User: Which surface of the target does this minibinder cover? The target is a NIPSNAP domain-containing protein from the Terrabacteria group.

Target sequence: MTTDRVFELRTYYAAPGKLDALHRRFREHTLALFAKHGMELVAFFSPTDEPDRDNALVYVLAFPDRASADQAWDAFRADPEWISVKSASEVDGSLTERVESVFLSPTDYSPLR

Starting binder sequence: SLIERFVASFPTDQEKLAEKMKLGAELRRLEASAARSGGGSPAIQARIAELERIHAVFRQAMLGQ

Model: The 65-residue binder lays its second and third helices across a helical stretch of the target, including D70, D74 and R77, and neighboring strands carrying E8, R10, V99, S101 and F103. All structures and binding effects here are computed, and none is measured.

User: Is the K20M candidate predicted to bind less or more avidly than the starting design?

Model: Far less avidly. Binder K20, in the second helix, forms a salt bridge with target D74. Methionine keeps much of the length but has no charge, so losing that pairing is a likely cause, though the candidate cannot be placed reliably on the target.

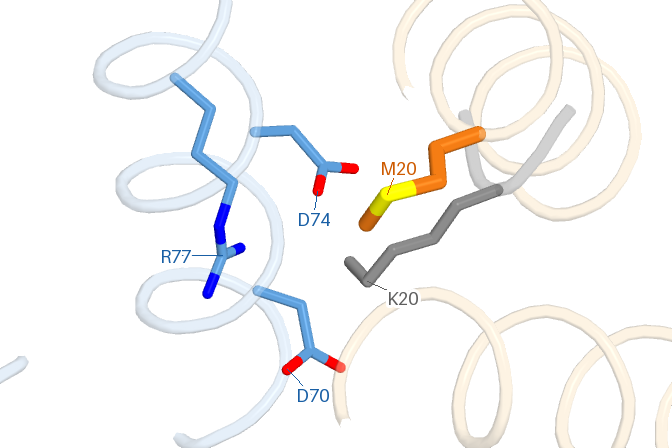
K20M near target D70, D74 and R77, with the old side chain gray, the new one orange and target residues blue. Each close-up shows one of several predicted models, with close polar atoms joined by dashes; the text follows the consensus of the predictions, so the two can differ.

User: I need predicted binding at least as good as the running best. Does K20N/G64Y clear that bar?

Model: No, it falls far short, with no dependable model of the complex. Asparagine also gives up the salt bridge to target D74, while tyrosine replaces a tail glycine that grazes target K86 and V99. Either mutation could be responsible.

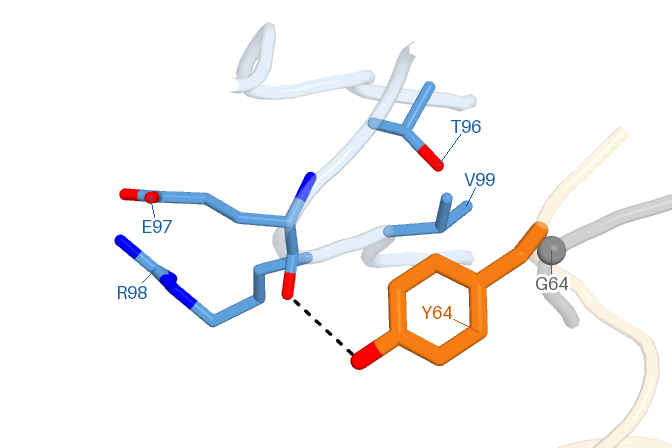
G64Y beside target T96, E97, R98 and V99.

User: Is modelled binding impaired by L17E?

Model: Yes, severely. Binder L17, in the second helix, rests against target D74, R77 and A78. Glutamate would put a negative charge near D74 in place of nonpolar packing, a plausible penalty, although the new arrangement is uncertain.

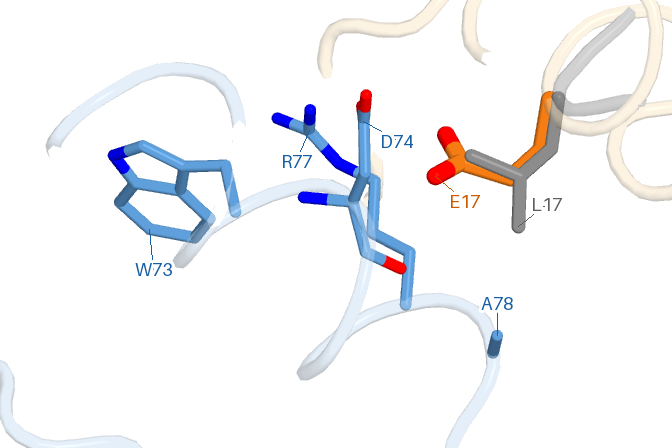
L17E laid onto the earlier design's pose, with target W73, D74, R77 and A78.

User: Should I expect M62D to bind less or more avidly?

Model: Less avidly. Binder M62, in the third helix, lies against target R77 and hydrogen-bonds to it through its own backbone. Aspartate might seem a natural partner for arginine, but no convincing complex emerges. The nonpolar contact may matter more than an opposite charge.

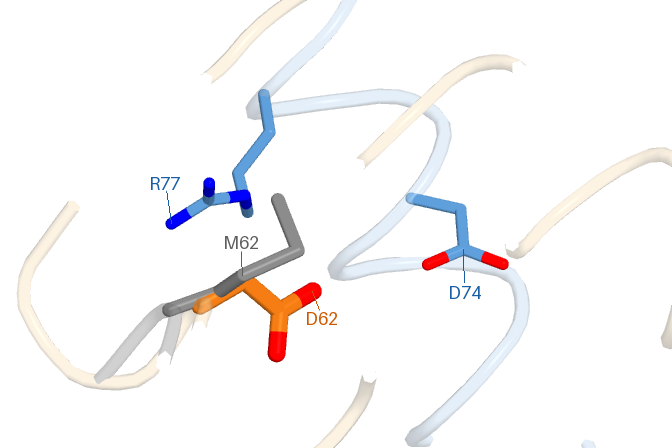
M62D next to target D74 and R77.

User: Does Q14M/R59I at least match the running best in the predictions?

Model: No, it falls short. Binder Q14 hydrogen-bonds to the backbone of target R77. Binder R59 reaches the target's strands, forming a salt bridge with E8, hydrogen-bonding to S101 and leaning on F103. Nonpolar replacements cannot supply those polar links, but the placement is unresolved and the two effects cannot be separated.

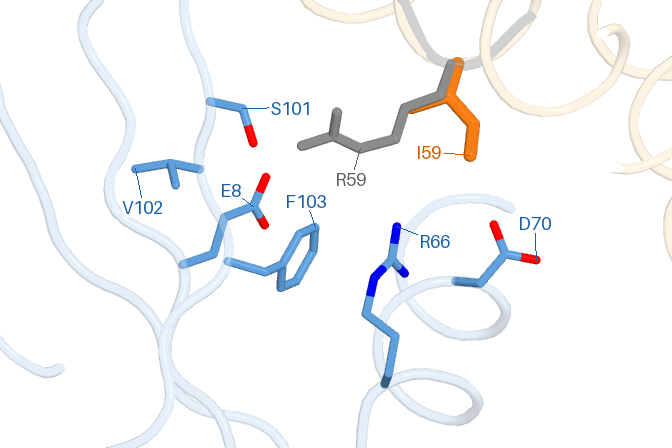
R59I among target E8, R66, D70, S101, V102 and F103.

User: Does G64N impair predicted binding?

Model: Not at all; it enhances it, and G64N is carried forward. In the binder's tail, asparagine brushes target S94 and T96 as well as K86 and V99, while binder R28 eases away from target Q71. These light contacts explain little, though replacing a flexible glycine may steady the tail.

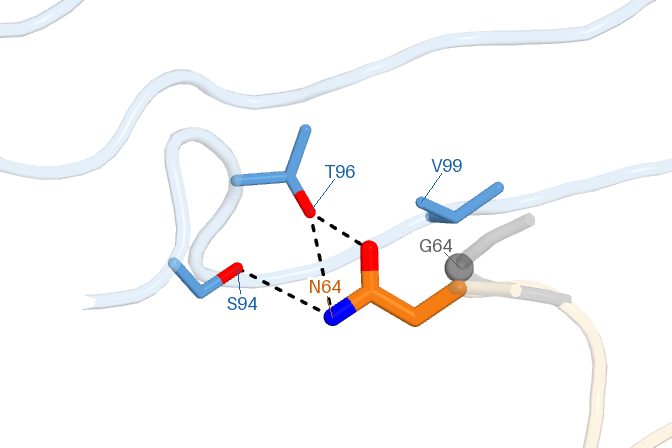
G64N alongside target S94, T96 and V99.

User: On that background, is M62E/Q65Y modelled as binding less or more avidly?

Model: Far less avidly, and its position on the target is unclear. Binder M62 and Q65 both lie against target R77 in the running best. Another acid at position 62 echoes M62D, but the bulky terminal tyrosine could also contribute.

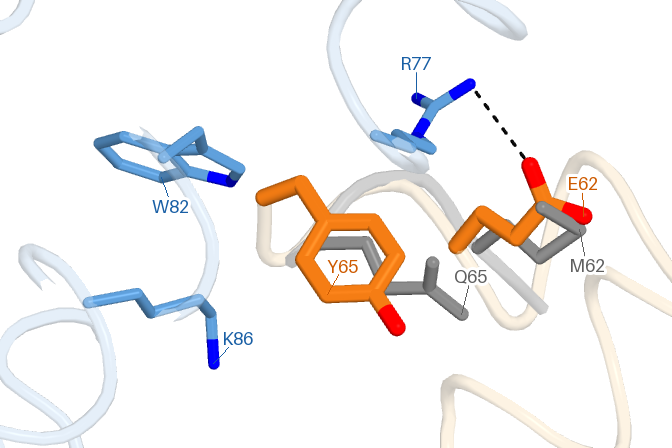
M62E/Q65Y with target R77, W82 and K86.

User: Does R28N reach the predicted standard of the running best?

Model: Yes, it roughly matches it, though the mutation is not kept. Binder R28, in the second helix, only skims target Q71 here, and the shorter asparagine finds no lasting partner. That contact appears to contribute little.

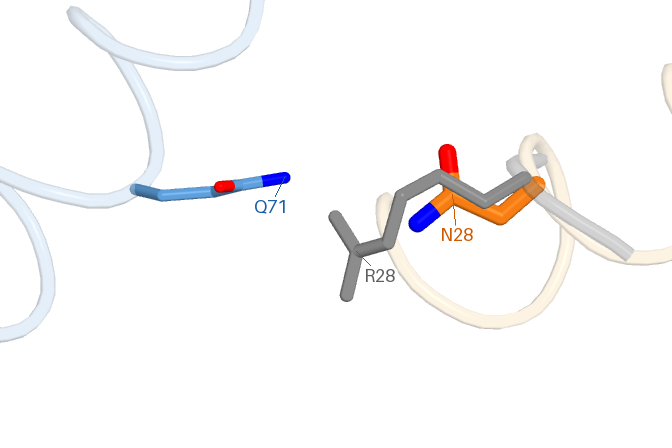
R28N near target Q71.

User: Is computed binding impaired by M62L/Q65S?

Model: No, it improves, and both mutations join G64N in the running best. Binder L62 keeps methionine's packing and backbone hydrogen bond with target R77. Binder S65 trades glutamine's packing for a hydrogen bond to R77, and its backbone bonds to target W82.

Elsewhere, binder K20 gains a salt bridge with target D70, and binder N64 a hydrogen bond to the backbone of target T96. A nonpolar residue at 62 and a small polar terminus may seat the binder better, but neither mutation can take the credit alone.

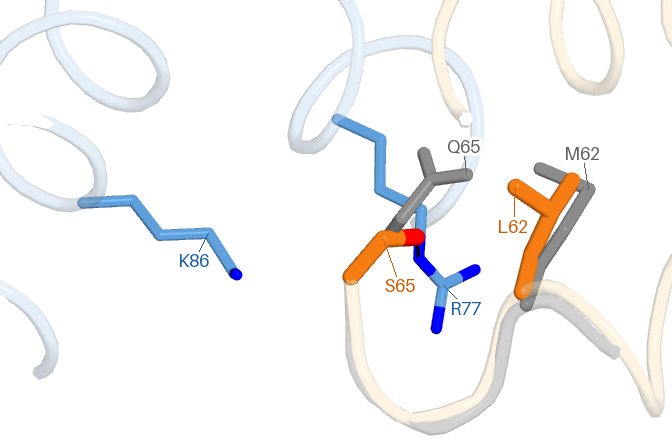
M62L/Q65S beside target R77 and K86.

User: Is R59K/L63A expected to bind less or more avidly than that?

Model: Much less avidly, with no trustworthy bound structure. Lysine retains the charge of binder R59 but lacks the broad guanidinium group suited to engaging target E8 and S101 together. Alanine removes most of the side chain that binder L63 sets against target V99. Either could loosen the third helix from the strands.

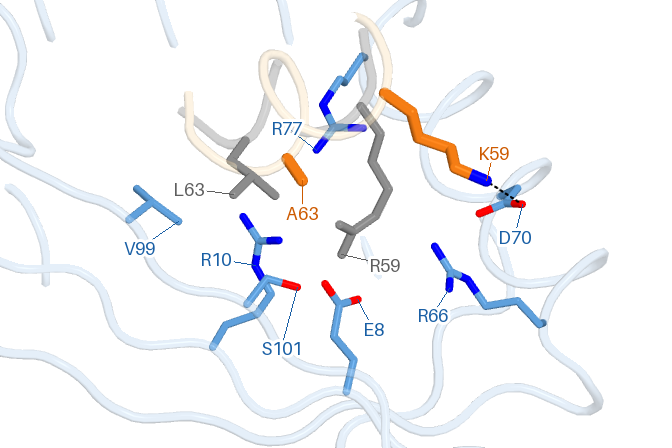
R59K/L63A amid target E8, R10, R66, D70, R77, V99 and S101.

User: Is H55N predicted to be at least as good as the running best?

Model: Yes, it surpasses it and is carried forward. Both histidine and asparagine at this third-helix position make only glancing contact with target D70, so the local contacts do not explain the gain. Farther away, binder K20 now packs against target D74, and the backbone of binder S65 bonds to target R77, suggesting a small shift in seating.

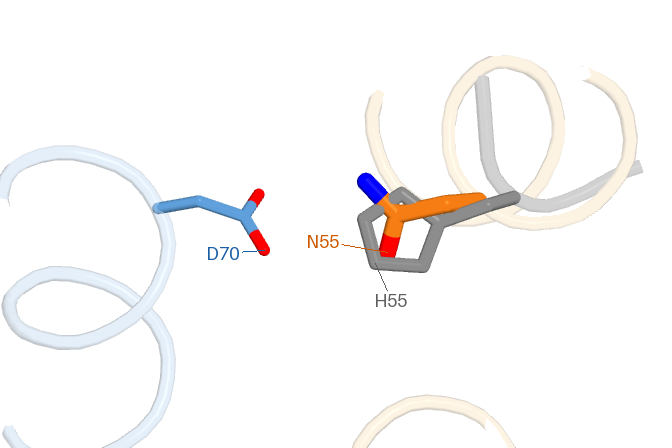
H55N next to target D70.

User: Does S65N impair binding in the model?

Model: Yes, it does. The binder's terminal asparagine rests on target R77 and K86 but loses serine's backbone hydrogen bond to R77. Neighboring binder N64 also loses its hydrogen bonds to target T96 and its packing on target V99. The larger terminus seems to pull the tail out of position.

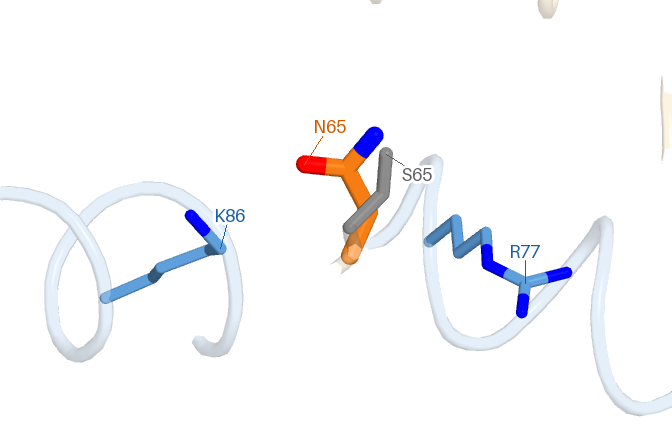
S65N with target R77 and K86.

User: Is Q14N/S65D computed to bind less or more avidly?

Model: Far less avidly. Binder Q14 reaches the backbone of target R77 and touches target I83, whereas the shorter asparagine holds no steady contact. Binder D65 forms salt bridges with target R10 and R77, packs against target W73 and R77, and makes a backbone hydrogen bond to target R25. Yet binder N64 loses its hold on the target's T96 backbone and V99. The new charge pairs apparently cannot offset these losses, whichever mutation matters more.

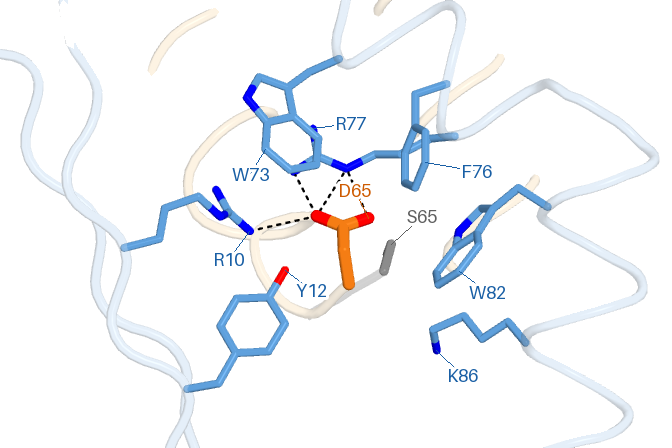
S65D among target R10, Y12, W73, F76, R77, W82 and K86.

User: Does N64W clear the bar set by the running best?

Model: No, it is predicted to fall far short. Binder N64 hydrogen-bonds to the backbone and side chain of target T96 and sits against target V99. Tryptophan lies on target R98 instead. Binder L63 gains contact with target S101, but binder Q14 leaves target I83 and binder S65 loses its bond to target R77. The large ring probably cannot reproduce asparagine's compact polar fit.

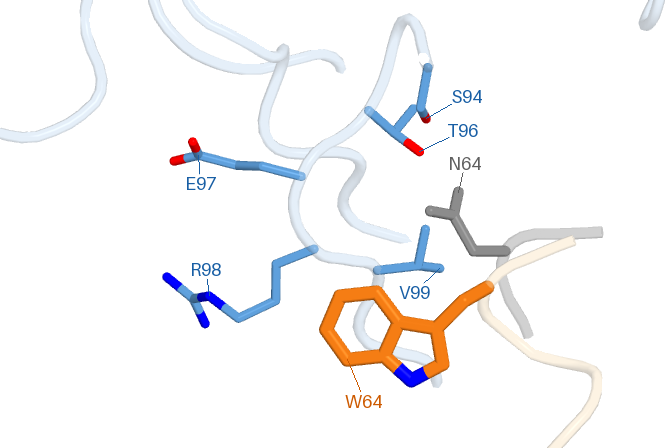
N64W beside target S94, T96, E97, R98 and V99.

User: Is predicted binding impaired by L63K?

Model: Yes, greatly. Binder L63, at the end of the third helix, covers target V99 while its backbone bonds to target R10. Lysine instead hydrogen-bonds to the V99 backbone, and binder R59 abandons target E8, S101 and F103 for a salt bridge with target D70. A positive charge near R10 may be unwelcome, and leucine's packing probably helps keep R59 on the strands.

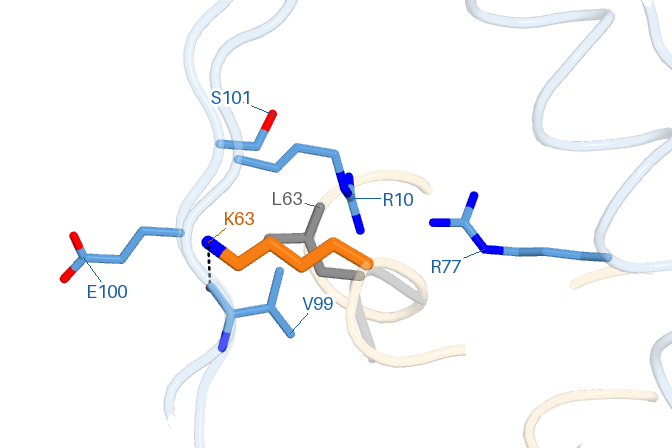
L63K near target R10, R77, V99, E100 and S101.

User: Do the predictions have L17I/R28Y binding less or more avidly?

Model: Much less avidly. Binder I17 still meets target R77 and A78 but loses leucine's contact with target D74. Binder R28 rests on target Q71 in the running best, whereas tyrosine has no stable partner, and binder S65 loses its bond to R77. Since R28N changes little, isoleucine's different branching is a reasonable suspect, but this candidate does not isolate it.

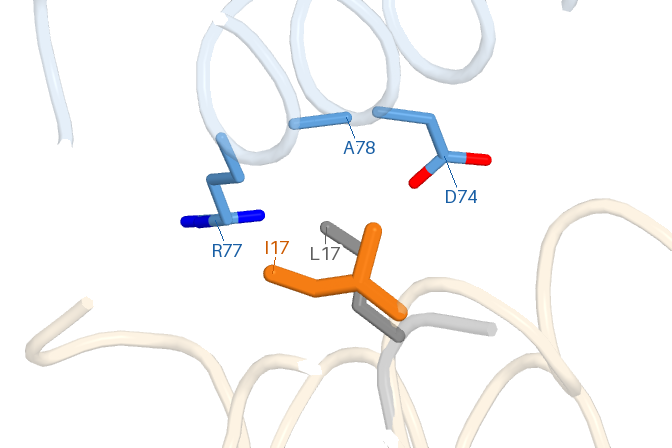
L17I against target D74, R77 and A78.

User: Does N55F at least equal the running best in computed binding?

Model: No, it falls far below it. Phenylalanine, like asparagine, hardly reaches target D70, and distant binder N64 loses its bond to the backbone of target T96. The contacts leave the size of the drop unexplained, although asparagine fares better here than either ring-bearing residue, histidine or phenylalanine.

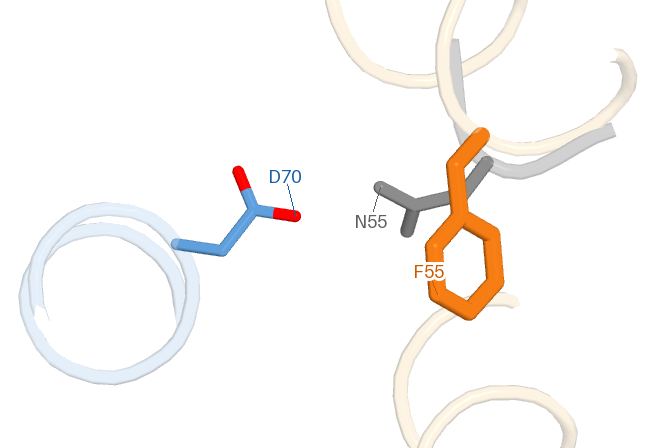
N55F alongside target D70.

User: Does L63Q/N64Y impair modelled binding?

Model: Yes, severely. Binder Q63 only grazes target R77 and V99, without leucine's backbone bond to target R10. Binder Y64 keeps contact with V99 but loses the hydrogen bonds to target T96. Although binder M21 gains contact with target A78, binder R59 leaves target E8, S101 and F103. That resembles L63K and fits a need for leucine at 63, but tyrosine may share the blame.

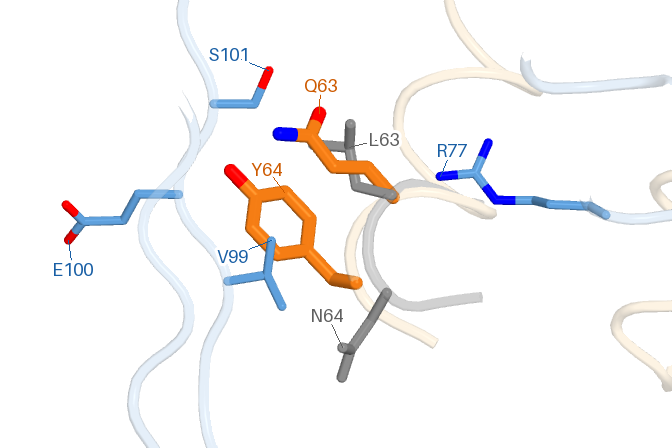
L63Q/N64Y with the old binder laid onto the new pose, near target R77, V99, E100 and S101.

User: Which candidate ranks highest overall, and what does this target want from a binder?

Model: The H55N/M62L/G64N/Q65S candidate ranks highest. It is predicted to bind far better than the start, with a confidently modelled interface.

Its sequence: SLIERFVASFPTDQEKLAEKMKLGAELRRLEASAARSGGGSPAIQARIAELERINAVFRQALLNS

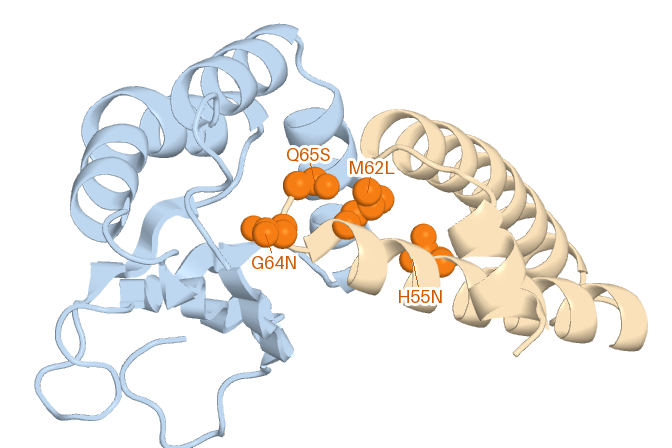
The whole final complex, with the target pale blue, the binder pale orange and side chains that differ from the start as orange spheres.

Along the target's helical stretch, the predictions favor binder Q14 reaching the backbone of target R77, nonpolar binder L17 and M21 against target D74, and positive binder K20 pairing with target D70 and D74. On the strands, they favor binder R59 engaging target E8, S101 and F103, with binder L63 covering target V99.

Near the binder's end, they favor a nonpolar residue such as leucine at 62 against target R77, asparagine at 64 bonding to target T96, and a small serine at 65. Asparagine is preferred at 55 for unclear reasons, while position 28 tolerates losing its arginine to asparagine.

The predictions argue against removing the charge at binder position 20, placing acids at 17 or 62, making 63 polar, or putting large rings at 55 or 64. They also suggest judging any new salt bridge alongside the contacts that disappear elsewhere.